# Fitting a nanobody to the edge of Asp3

The surface this nanobody covers on Asp3, an accessory Sec system protein from Lactobacillaceae, is a patch of beta strands bordered by loops. Hydrophobic side chains lie across its middle, lysines stand around the rim, and a stretch of backbone is open to hydrogen bonding.

Target sequence: MNFEIKWYQDNSDYFFYGSKVKFNHDKSVSFRNDIMSPGTSIVRWSSKLPFQSNRILMELPLLKRNQKYQLTVDSKSIPENKFFVLITFFDRFDNKVGMEVIKNSNQEFVYLEDAYNYQIELINKGARIIEFDKLVISDSVD

Starting nanobody: QVQLVESGGGLVQAGGSLRLSCAASGSIRFILKMGWYRQAPGKQRELVAAIFPVDIINYADSVKGRFTLSRDNAKNTVYLQMNSLKPEDTAVYYCNVDSDRDYWGQGTQVTVSS

Predicted structure:
């Protein structure tokens, strides 16, 4: 499979305080925040759909337990390399059961056996500007 | 179950130093954050310093340059070196570990006398 994860304005789980966010015509996002602390979540996607009918787009794909996937990160920061991607896994009771830290633009991860849901976050590491295009989850069959 | 063992703290004169230690033990599969919060009488609990993944450290503005947070990953232990202490630093200091859930230590009193 090849699933593209985009940052949409209606998908508004992103850091607002002191942020200037431009949703570009090509569907990329220009994010600026000069006061955001390191460790703060910039934007979050969840495999768990919010309680709303008929308007909900799937943010993240359904993944198979114990399967290996590849995460591709098509995003840049100024200063360079000042963010990372965090994958957090949850059981059916919303307890966190694991995590994966994605530091490279292409990195493998395993969907944990005891995970029921997961989320993906862009985490600040000292960025002032983020130019975000997409994340891509694909099979590691290659 | 995660258990937090705090040590350090006490009474110190202004300008003095203290070192806090917090060891996390038990069934720990991963750690999202480790660090210290503090709560002075009549105030809300506030972040002092925390270590996040990839060695990101976040300090409260009021302690930058005076406090140093460090971690021993092999022991799941975090240390807070507190230098140039001020009376305003007087508070109960709580160890925090974010893992499967938020875990909190019992708190240790730090009192800085004039």
């Amino acid at each position: 499979m090849n699933f593209e994860i985009k940052w949409y304005q209606d998908n508004s789980d992103y850091f607002f305080y002191g942020s200037k966010v431009k949703f570009n015509h090509d569907k990329s996002v220009s994010f600026r925040n000069d006061i955001m602390s390191p460790g703060t979540s910039i934007v979050r996607w969840s495999s768990k759909l919010p309680f709303q009918s008929n308007r909900i787009l799937m943010e993240l794909p359904l993944l198979k337990r114990n399967q290996k996937y590849q995460l591709t990160v098509d995003s840049k920061s100024i200063p360079e390399n000042k963010f990372f991607v965090l994958i957090t896994f949850f059981d059916r009771f919303d307890n966190k059961v694991g995590m994966e830290v994605i530091k490279n633009s292409n990195q493998e991860f395993v969907y944990l056996e005891d995970a029921y849901n997961y989320q993906i976050e862009l985490i600040n590491k000292g960025a002032r500007i983020i130019e975000f295009d997409k994340l891509v989850i694909s099979d590691s069959v290659d | 179950q995660v258990q937090l063992v705090e040590s350090g703290g006490g009474l110190v004169q202004a300008g003095g130093s203290l070192r806090l230690s917090c060891a996390a033990s038990g069934s720990i599969r991963f750690i999202l954050k480790m660090g210290w919060y503090r709560q002075a009488p009549g105030k809300q609990r506030e972040l002092v310093a925390a270590i996040f993944p990839v060695d990101i450290i976040n300090y409260a503005d009021s302690v930058k340059g005076r406090f140093t947070l460090s971690r021993d990953n092999a022991k799941n232990t975090v240390y807070l070196q507190m230098n140039s202490l001020k009376p305003e630093d007087t508070a109960v200091y709580y160890c925090n570990v974010d893992s499967d859930r938020d875990y909190w230590g019992q708190g240790t009193q730090v009192t800085v006398s004039s």

Residues are numbered sequentially along each chain, with no antibody numbering scheme. Every structure and every change in binding here comes from a computational model that assesses predicted interfaces, and none is measured.

In the starting design, the nanobody's CDR1 lies along target residues K96 to M99, where its R29 hydrogen-bonds to the backbone of target V97 and forms a salt bridge with target D114. CDR2 covers the target's P38, G39, F84, M99, K103 and K125, while CDR3 reaches its K96. Mutations are always in the nanobody, and each variant is built on the running best and compared with it.

## Around target K96 and P38

The first variant combines F30Y in CDR1 with D98T in CDR3. The nanobody's F30 rests against target K96, V97, G98 and M99, and its D98 forms a salt bridge with K96. Predicted affinity decreases sharply, and the model cannot place the nanobody with confidence. An added hydroxyl and a lost charge pair are both plausible causes, but this variant cannot separate them.

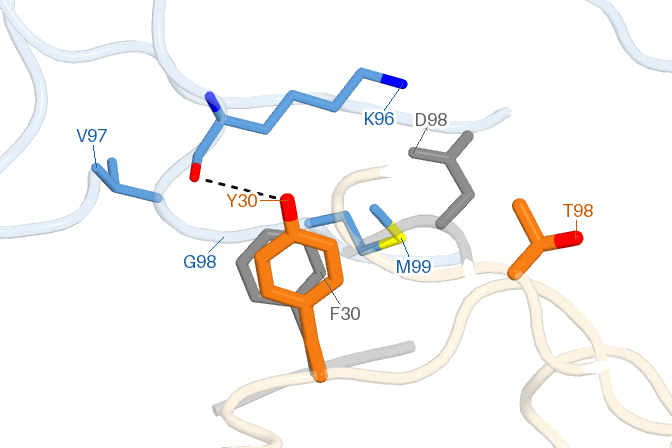
F30Y and D98T beside target K96, V97, G98 and M99, with old side chains in gray, new ones in orange and target residues in blue. These views use one predicted model apiece and draw its polar contacts as dashes; the discussion ignores those that don't recur across predictions.

N58D puts a negative charge on a CDR2 residue that only grazes target S37 and P38. Predicted affinity stays about level, so the starting design remains the running best. The aspartate is just as peripheral, although the nanobody's P53 picks up a contact with target V101. Neither S37 nor P38 offers a charge to pair with, which may explain the indifference.

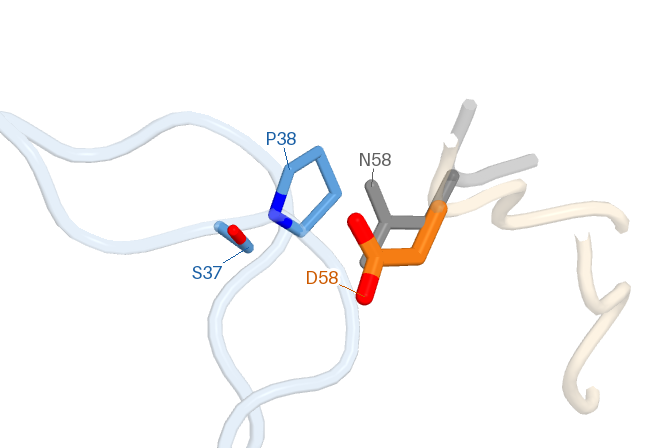
N58D next to target S37 and P38.

D100N removes a negative charge from CDR3, at a residue in faint contact with target N95 and K96. Predicted affinity increases, and this becomes the running best. The asparagine only brushes K96, so no new contact explains the gain. One possibility is that a carboxylate here pays for losing water without making a good salt bridge in return.

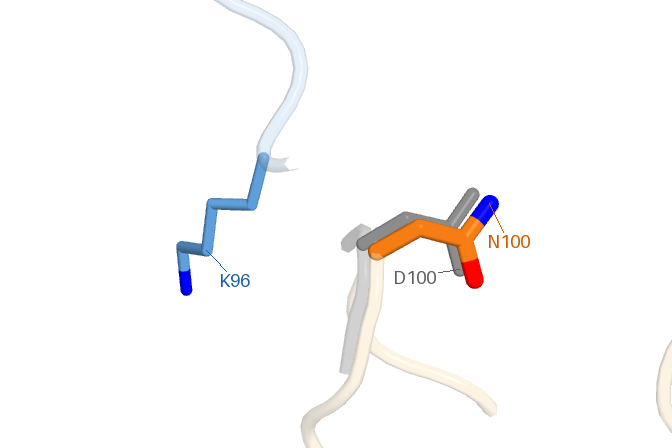
D100N near target K96.

## The hydrophobic middle of the patch

V54W replaces a small CDR2 side chain that sits against target F84, K103 and K125. The result is a large decrease in predicted affinity, with no reliable binding pose. Valine probably fits a shallow space between the aromatic ring and the lysines' hydrocarbon stems, leaving too little room for an indole.

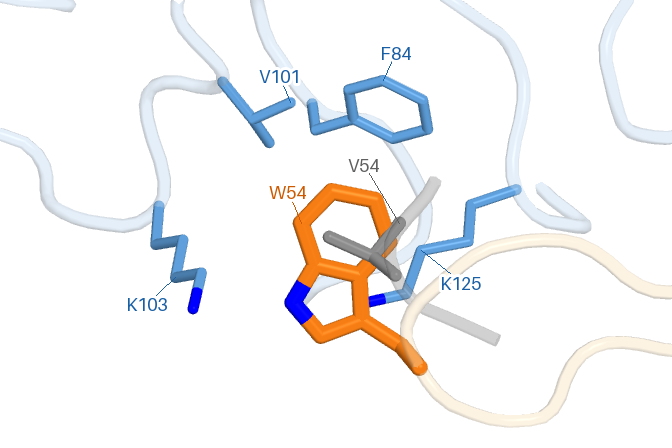
V54W among target F84, V101, K103 and K125.

L32I moves the branch point of a CDR1 side chain that contacts target L86, K96 and M99. Predicted affinity is essentially unchanged, and leucine stays. Isoleucine keeps K96 and M99 but loses L86, while the nanobody's N58 settles against target P38. The site seems to tolerate either shape of aliphatic side chain.

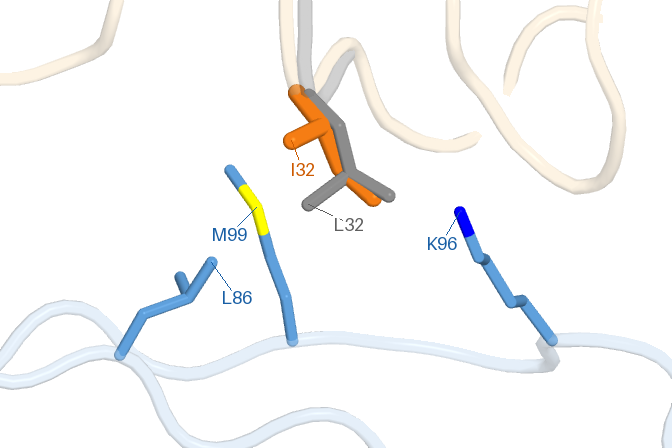
L32I with target L86, K96 and M99.

## CDR3 and CDR2 at the rim

N100S and D102L arrive together in CDR3. The nanobody's N100 brushes target K96, and its D102 has no stable contact with Asp3. Predicted affinity increases, and both mutations are carried forward.

S100 now makes a backbone-to-backbone hydrogen bond with target K96, while L102 still has no steady partner. The nanobody's R101 also gains a hydrogen bond to target N95, and its R29 leans onto target V97. This suggests a better-seated loop, though either mutation could be responsible.

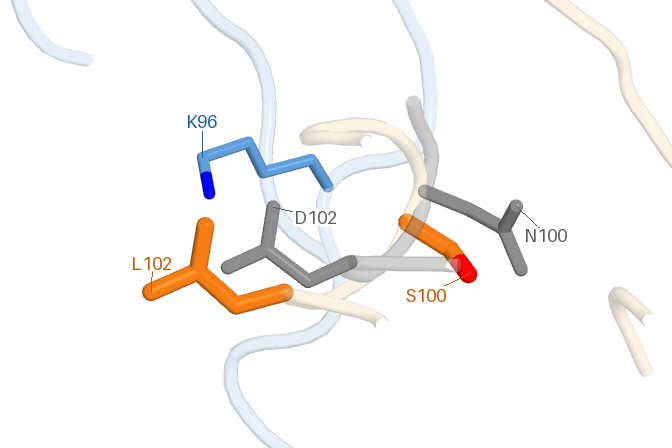
N100S and D102L, shown with target K96.

I56V trims a methyl group from a CDR2 residue touching target P38, F84 and K125. With this mutation predicted affinity increases, giving a new running best. Valine keeps P38 and K125 and gives up F84, while the nanobody's P53 now meets target V101 and its N58 meets P38. A shorter side chain may let the rest of the loop lie closer.

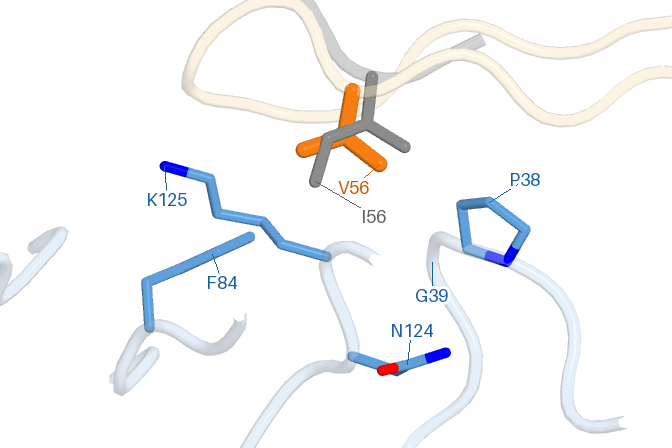
I56V amid target P38, G39, F84, N124 and K125.

## Aromatic side chains along the strands and loops

The next variant pairs F30W with S99F. The nanobody's F30 covers the target stretch from K96 to M99, whereas its S99 barely reaches K96. Predicted affinity decreases steeply.

Tryptophan only skims target V97, G98 and M99, and F99 is no closer a partner for K96 than serine. The nanobody's R29 loses its packing on V97, and its R101 loses the bond to N95. The larger ring may fit poorly against the strand, but S99F could share the blame.

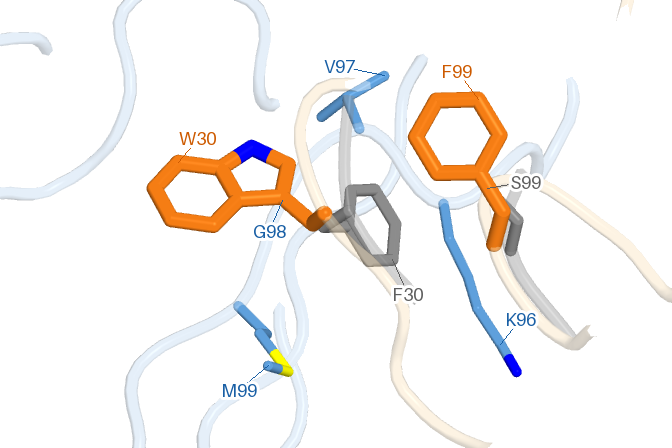
F30W and S99F by target K96, V97, G98 and M99.

I57W enlarges a CDR2 residue with only a glancing contact to target P38. Predicted affinity decreases, and isoleucine is retained. The tryptophan remains at the fringe. The nanobody's N58 gains a hydrogen bond to the backbone of P38, but its P53 lets go of target V101, so the bulk may shift the loop away from the hydrophobic middle.

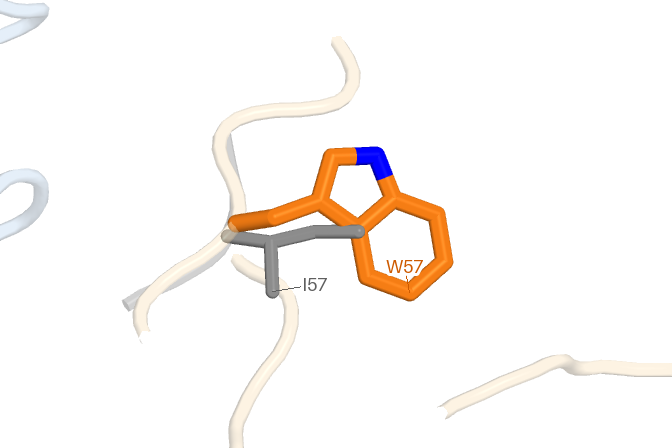
I57W, with no target residue close enough to be drawn.

## The CDR2 proline and the loops beside it

P53V is tried with S99W. The nanobody's P53 nestles against target F84, M99 and V101, and its S99 grazes K96. A large decrease in predicted affinity follows.

V53 keeps the proline's partners, and W99 hardly meets K96. The nanobody's V54 gains target V101 while its L32 loses target L86. These modest shifts do not account for so large a drop. Losing proline's backbone restraint could matter, as could adding bulk to CDR3.

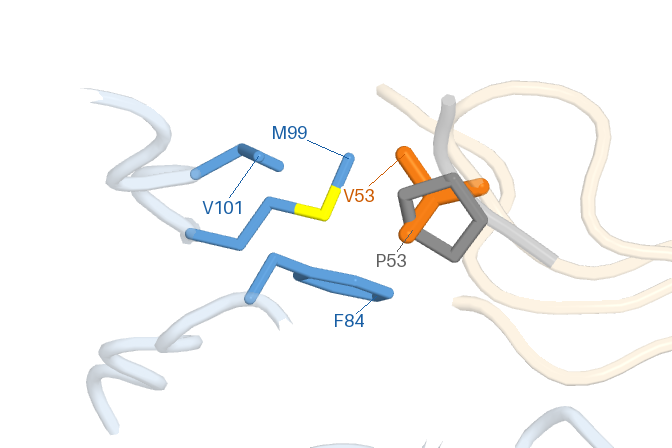
P53V against target F84, M99 and V101.

I31P and P53I add a proline to CDR1 and take one from CDR2. The nanobody's I31 lightly touches target M99, while P53 sits on F84, M99 and V101. Predicted affinity decreases greatly, and no dependable pose emerges. Proline restricts the backbone and lacks an amide hydrogen, so either mutation could reshape its loop.

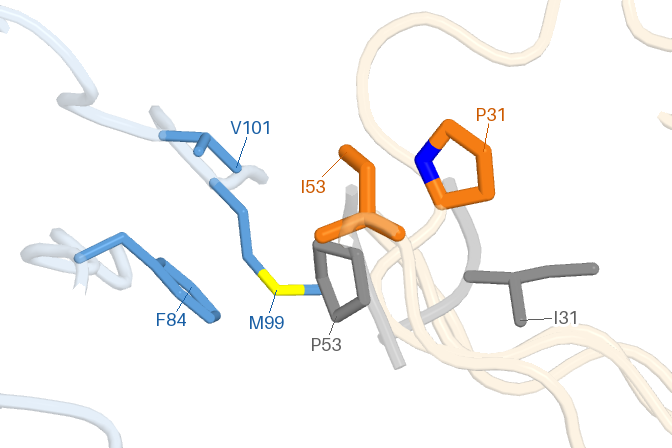
P53I and I31P, shown with target F84, M99 and V101.

## The target strand and loop at K96

S99T adds a methyl group to the CDR3 serine that skirts target K96. There is no appreciable change in predicted affinity, and serine stays. Threonine makes the same slight contact, consistent with a position that contributes little directly and accepts a small polar residue.

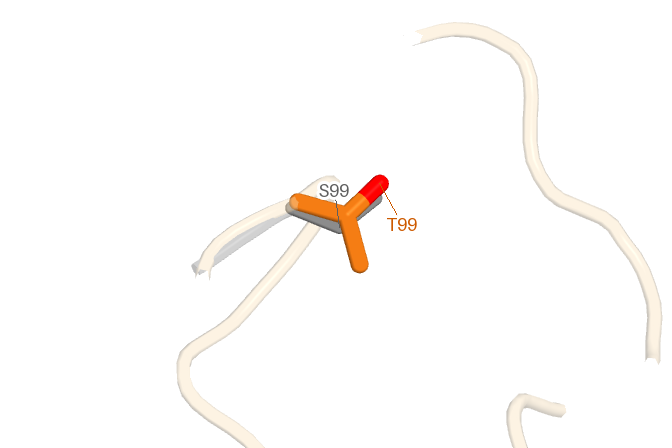
S99T, with no target residue near enough to appear.

F30Y now appears alone, adding a hydroxyl to the ring that lies on target K96 through M99. Predicted affinity decreases by a wide margin. Tyrosine keeps those partners, but the nanobody's L32 loses target K96 and its R101 loses the hydrogen bond to N95. The longer, polar-tipped ring probably disturbs the fit of its neighbors. This mutation is costly even with the nanobody's D98 intact.

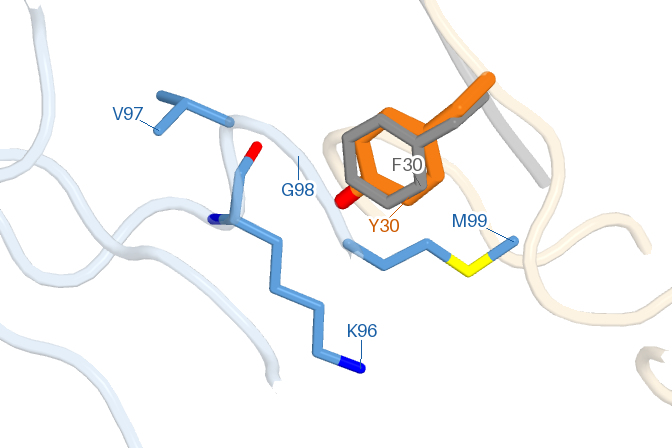
F30Y over target K96, V97, G98 and M99.

D98K reverses the charge of the CDR3 residue that forms the salt bridge with target K96. Here predicted affinity decreases sharply. The new lysine sits close to K96, and both the backbone bond from the nanobody's S100 and the R101 bond to target N95 disappear. Repulsion between the positive charges likely pushes the loop out of place.

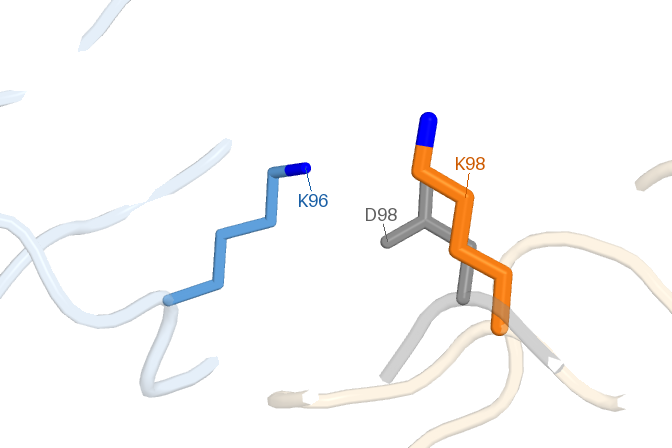
D98K facing target K96.

## Both ends of the interface

N58W in CDR2 comes with S100E in CDR3. The nanobody's N58 rests on target P38, and its S100 shares a backbone hydrogen bond with target K96. For the pair, predicted affinity decreases heavily.

W58 both packs against and hydrogen-bonds to target S37. E100, however, loses the backbone bond and forms no salt bridge with K96, and the nanobody's R101 releases target N95. The loss would fit the earlier gain from removing an acid at position 100, though the tryptophan cannot be cleared.

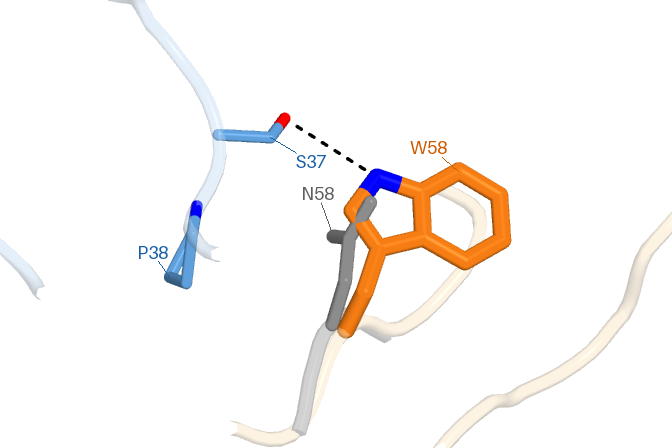
N58W beside target S37 and P38.

D98E and S100P alter the CDR3 residues that hold target K96, by a salt bridge and a backbone bond respectively. Predicted affinity shows a large decrease.

Glutamate preserves the salt bridge, and proline packs against K96 but loses the backbone bond. The nanobody's V56 reaches target F84, while its R29 stops packing on V97 and its R101 bond to N95 breaks. Proline's inability to donate a hydrogen bond and glutamate's extra length are both possible causes. Keeping the charge pair is apparently not enough.

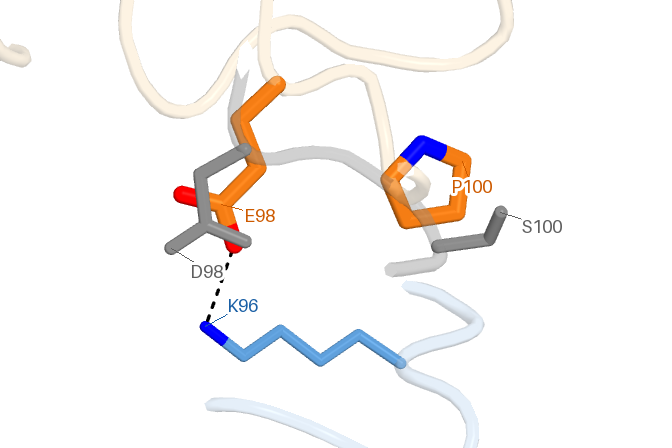
S100P and D98E around target K96.

## CDR2 and CDR1 across the patch

F52N and N58V change CDR2 where the nanobody's F52 lies on target G39 and its N58 on P38. Predicted affinity decreases substantially.

N52 only grazes target G39 and F84, and V58 scarcely reaches P38. Further away, the nanobody's P53 loses F84, its R29 loses packing on V97 and its R101 loses N95. Glycine leaves a flat surface that suits an aromatic ring, so removing that ring may loosen the whole interface, although N58V may contribute.

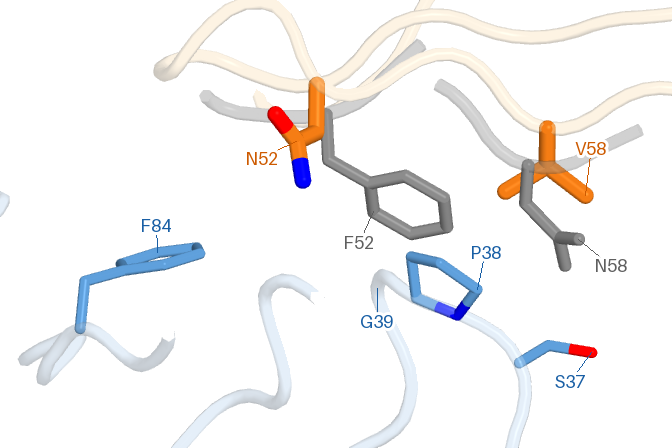
F52N and N58V near target S37, P38, G39 and F84.

F30M is combined with V56T. The nanobody's F30 spans target K96 to M99, and its V56 touches P38 and K125. Predicted affinity increases, and the variant becomes the running best.

M30 contacts target K96, G98 and M99 but no longer V97, T56 keeps the valine's partners, and the nanobody's L32 loses M99. The contacts alone do not explain the gain. Flexible methionine may follow the strand more easily, or threonine's hydroxyl may suit the exposed rim by K125.

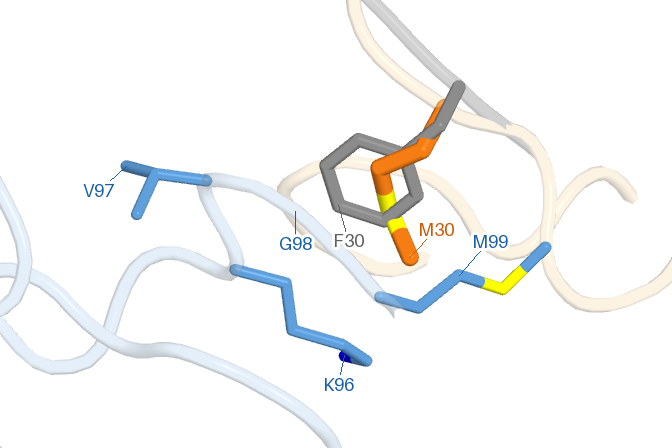
F30M along target K96, V97, G98 and M99.

## What the Asp3 surface asks for

That last variant is the overall best. It differs from the start by F30M, I56T, D100S and D102L, with a confidently modelled interface and much higher predicted affinity.

Final nanobody: QVQLVESGGGLVQAGGSLRLSCAASGSIRMILKMGWYRQAPGKQRELVAAIFPVDTINYADSVKGRFTLSRDNAKNTVYLQMNSLKPEDTAVYYCNVDSSRLYWGQGTQVTVSS

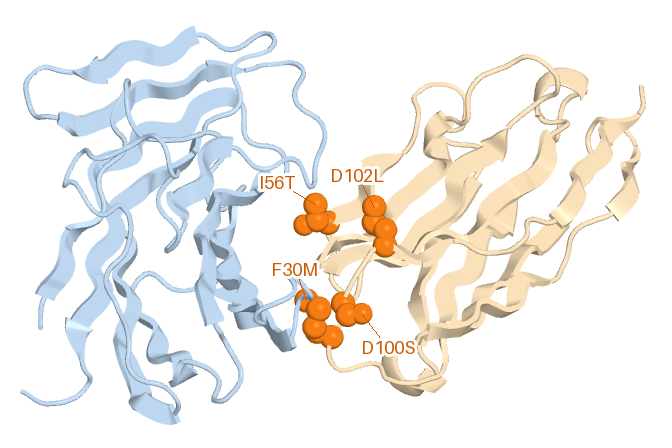
The final complex, with Asp3 in pale blue, the nanobody in pale orange and the side chains that differ from the start as orange spheres.

Around target K96, the predictions favor an aspartate at nanobody position 98 for the salt bridge and a small neutral residue at 100, where serine makes a backbone bond. Arginines flank these contacts in the model: the nanobody's R29 engages target V97 and D114, and its R101 bonds to target N95 and the backbone of F93. Neither is mutated here, but many weaker variants lose the N95 bond.

Across the middle, the predictions favor hydrophobic side chains of limited size in the nanobody: methionine or phenylalanine at 30, leucine or isoleucine at 32, and valine at 54. The best design also keeps F52 over target G39 and P53 on target F84, M99 and V101, though these are only ever changed alongside other mutations. At the rim, nanobody position 56 does well with a short branched residue such as valine or threonine.

The mutations to avoid, on these predictions, are tyrosine at 30, lysine at 98 and tryptophan at 54 or 57. Variants with an acid at 100, a large aromatic at 99 or a new proline in CDR1 or CDR3 also fare less well, although the larger side chains and the prolines are tested only in pairs. Overall, the model favors compact side chains that let all the loops lie close to Asp3 at once.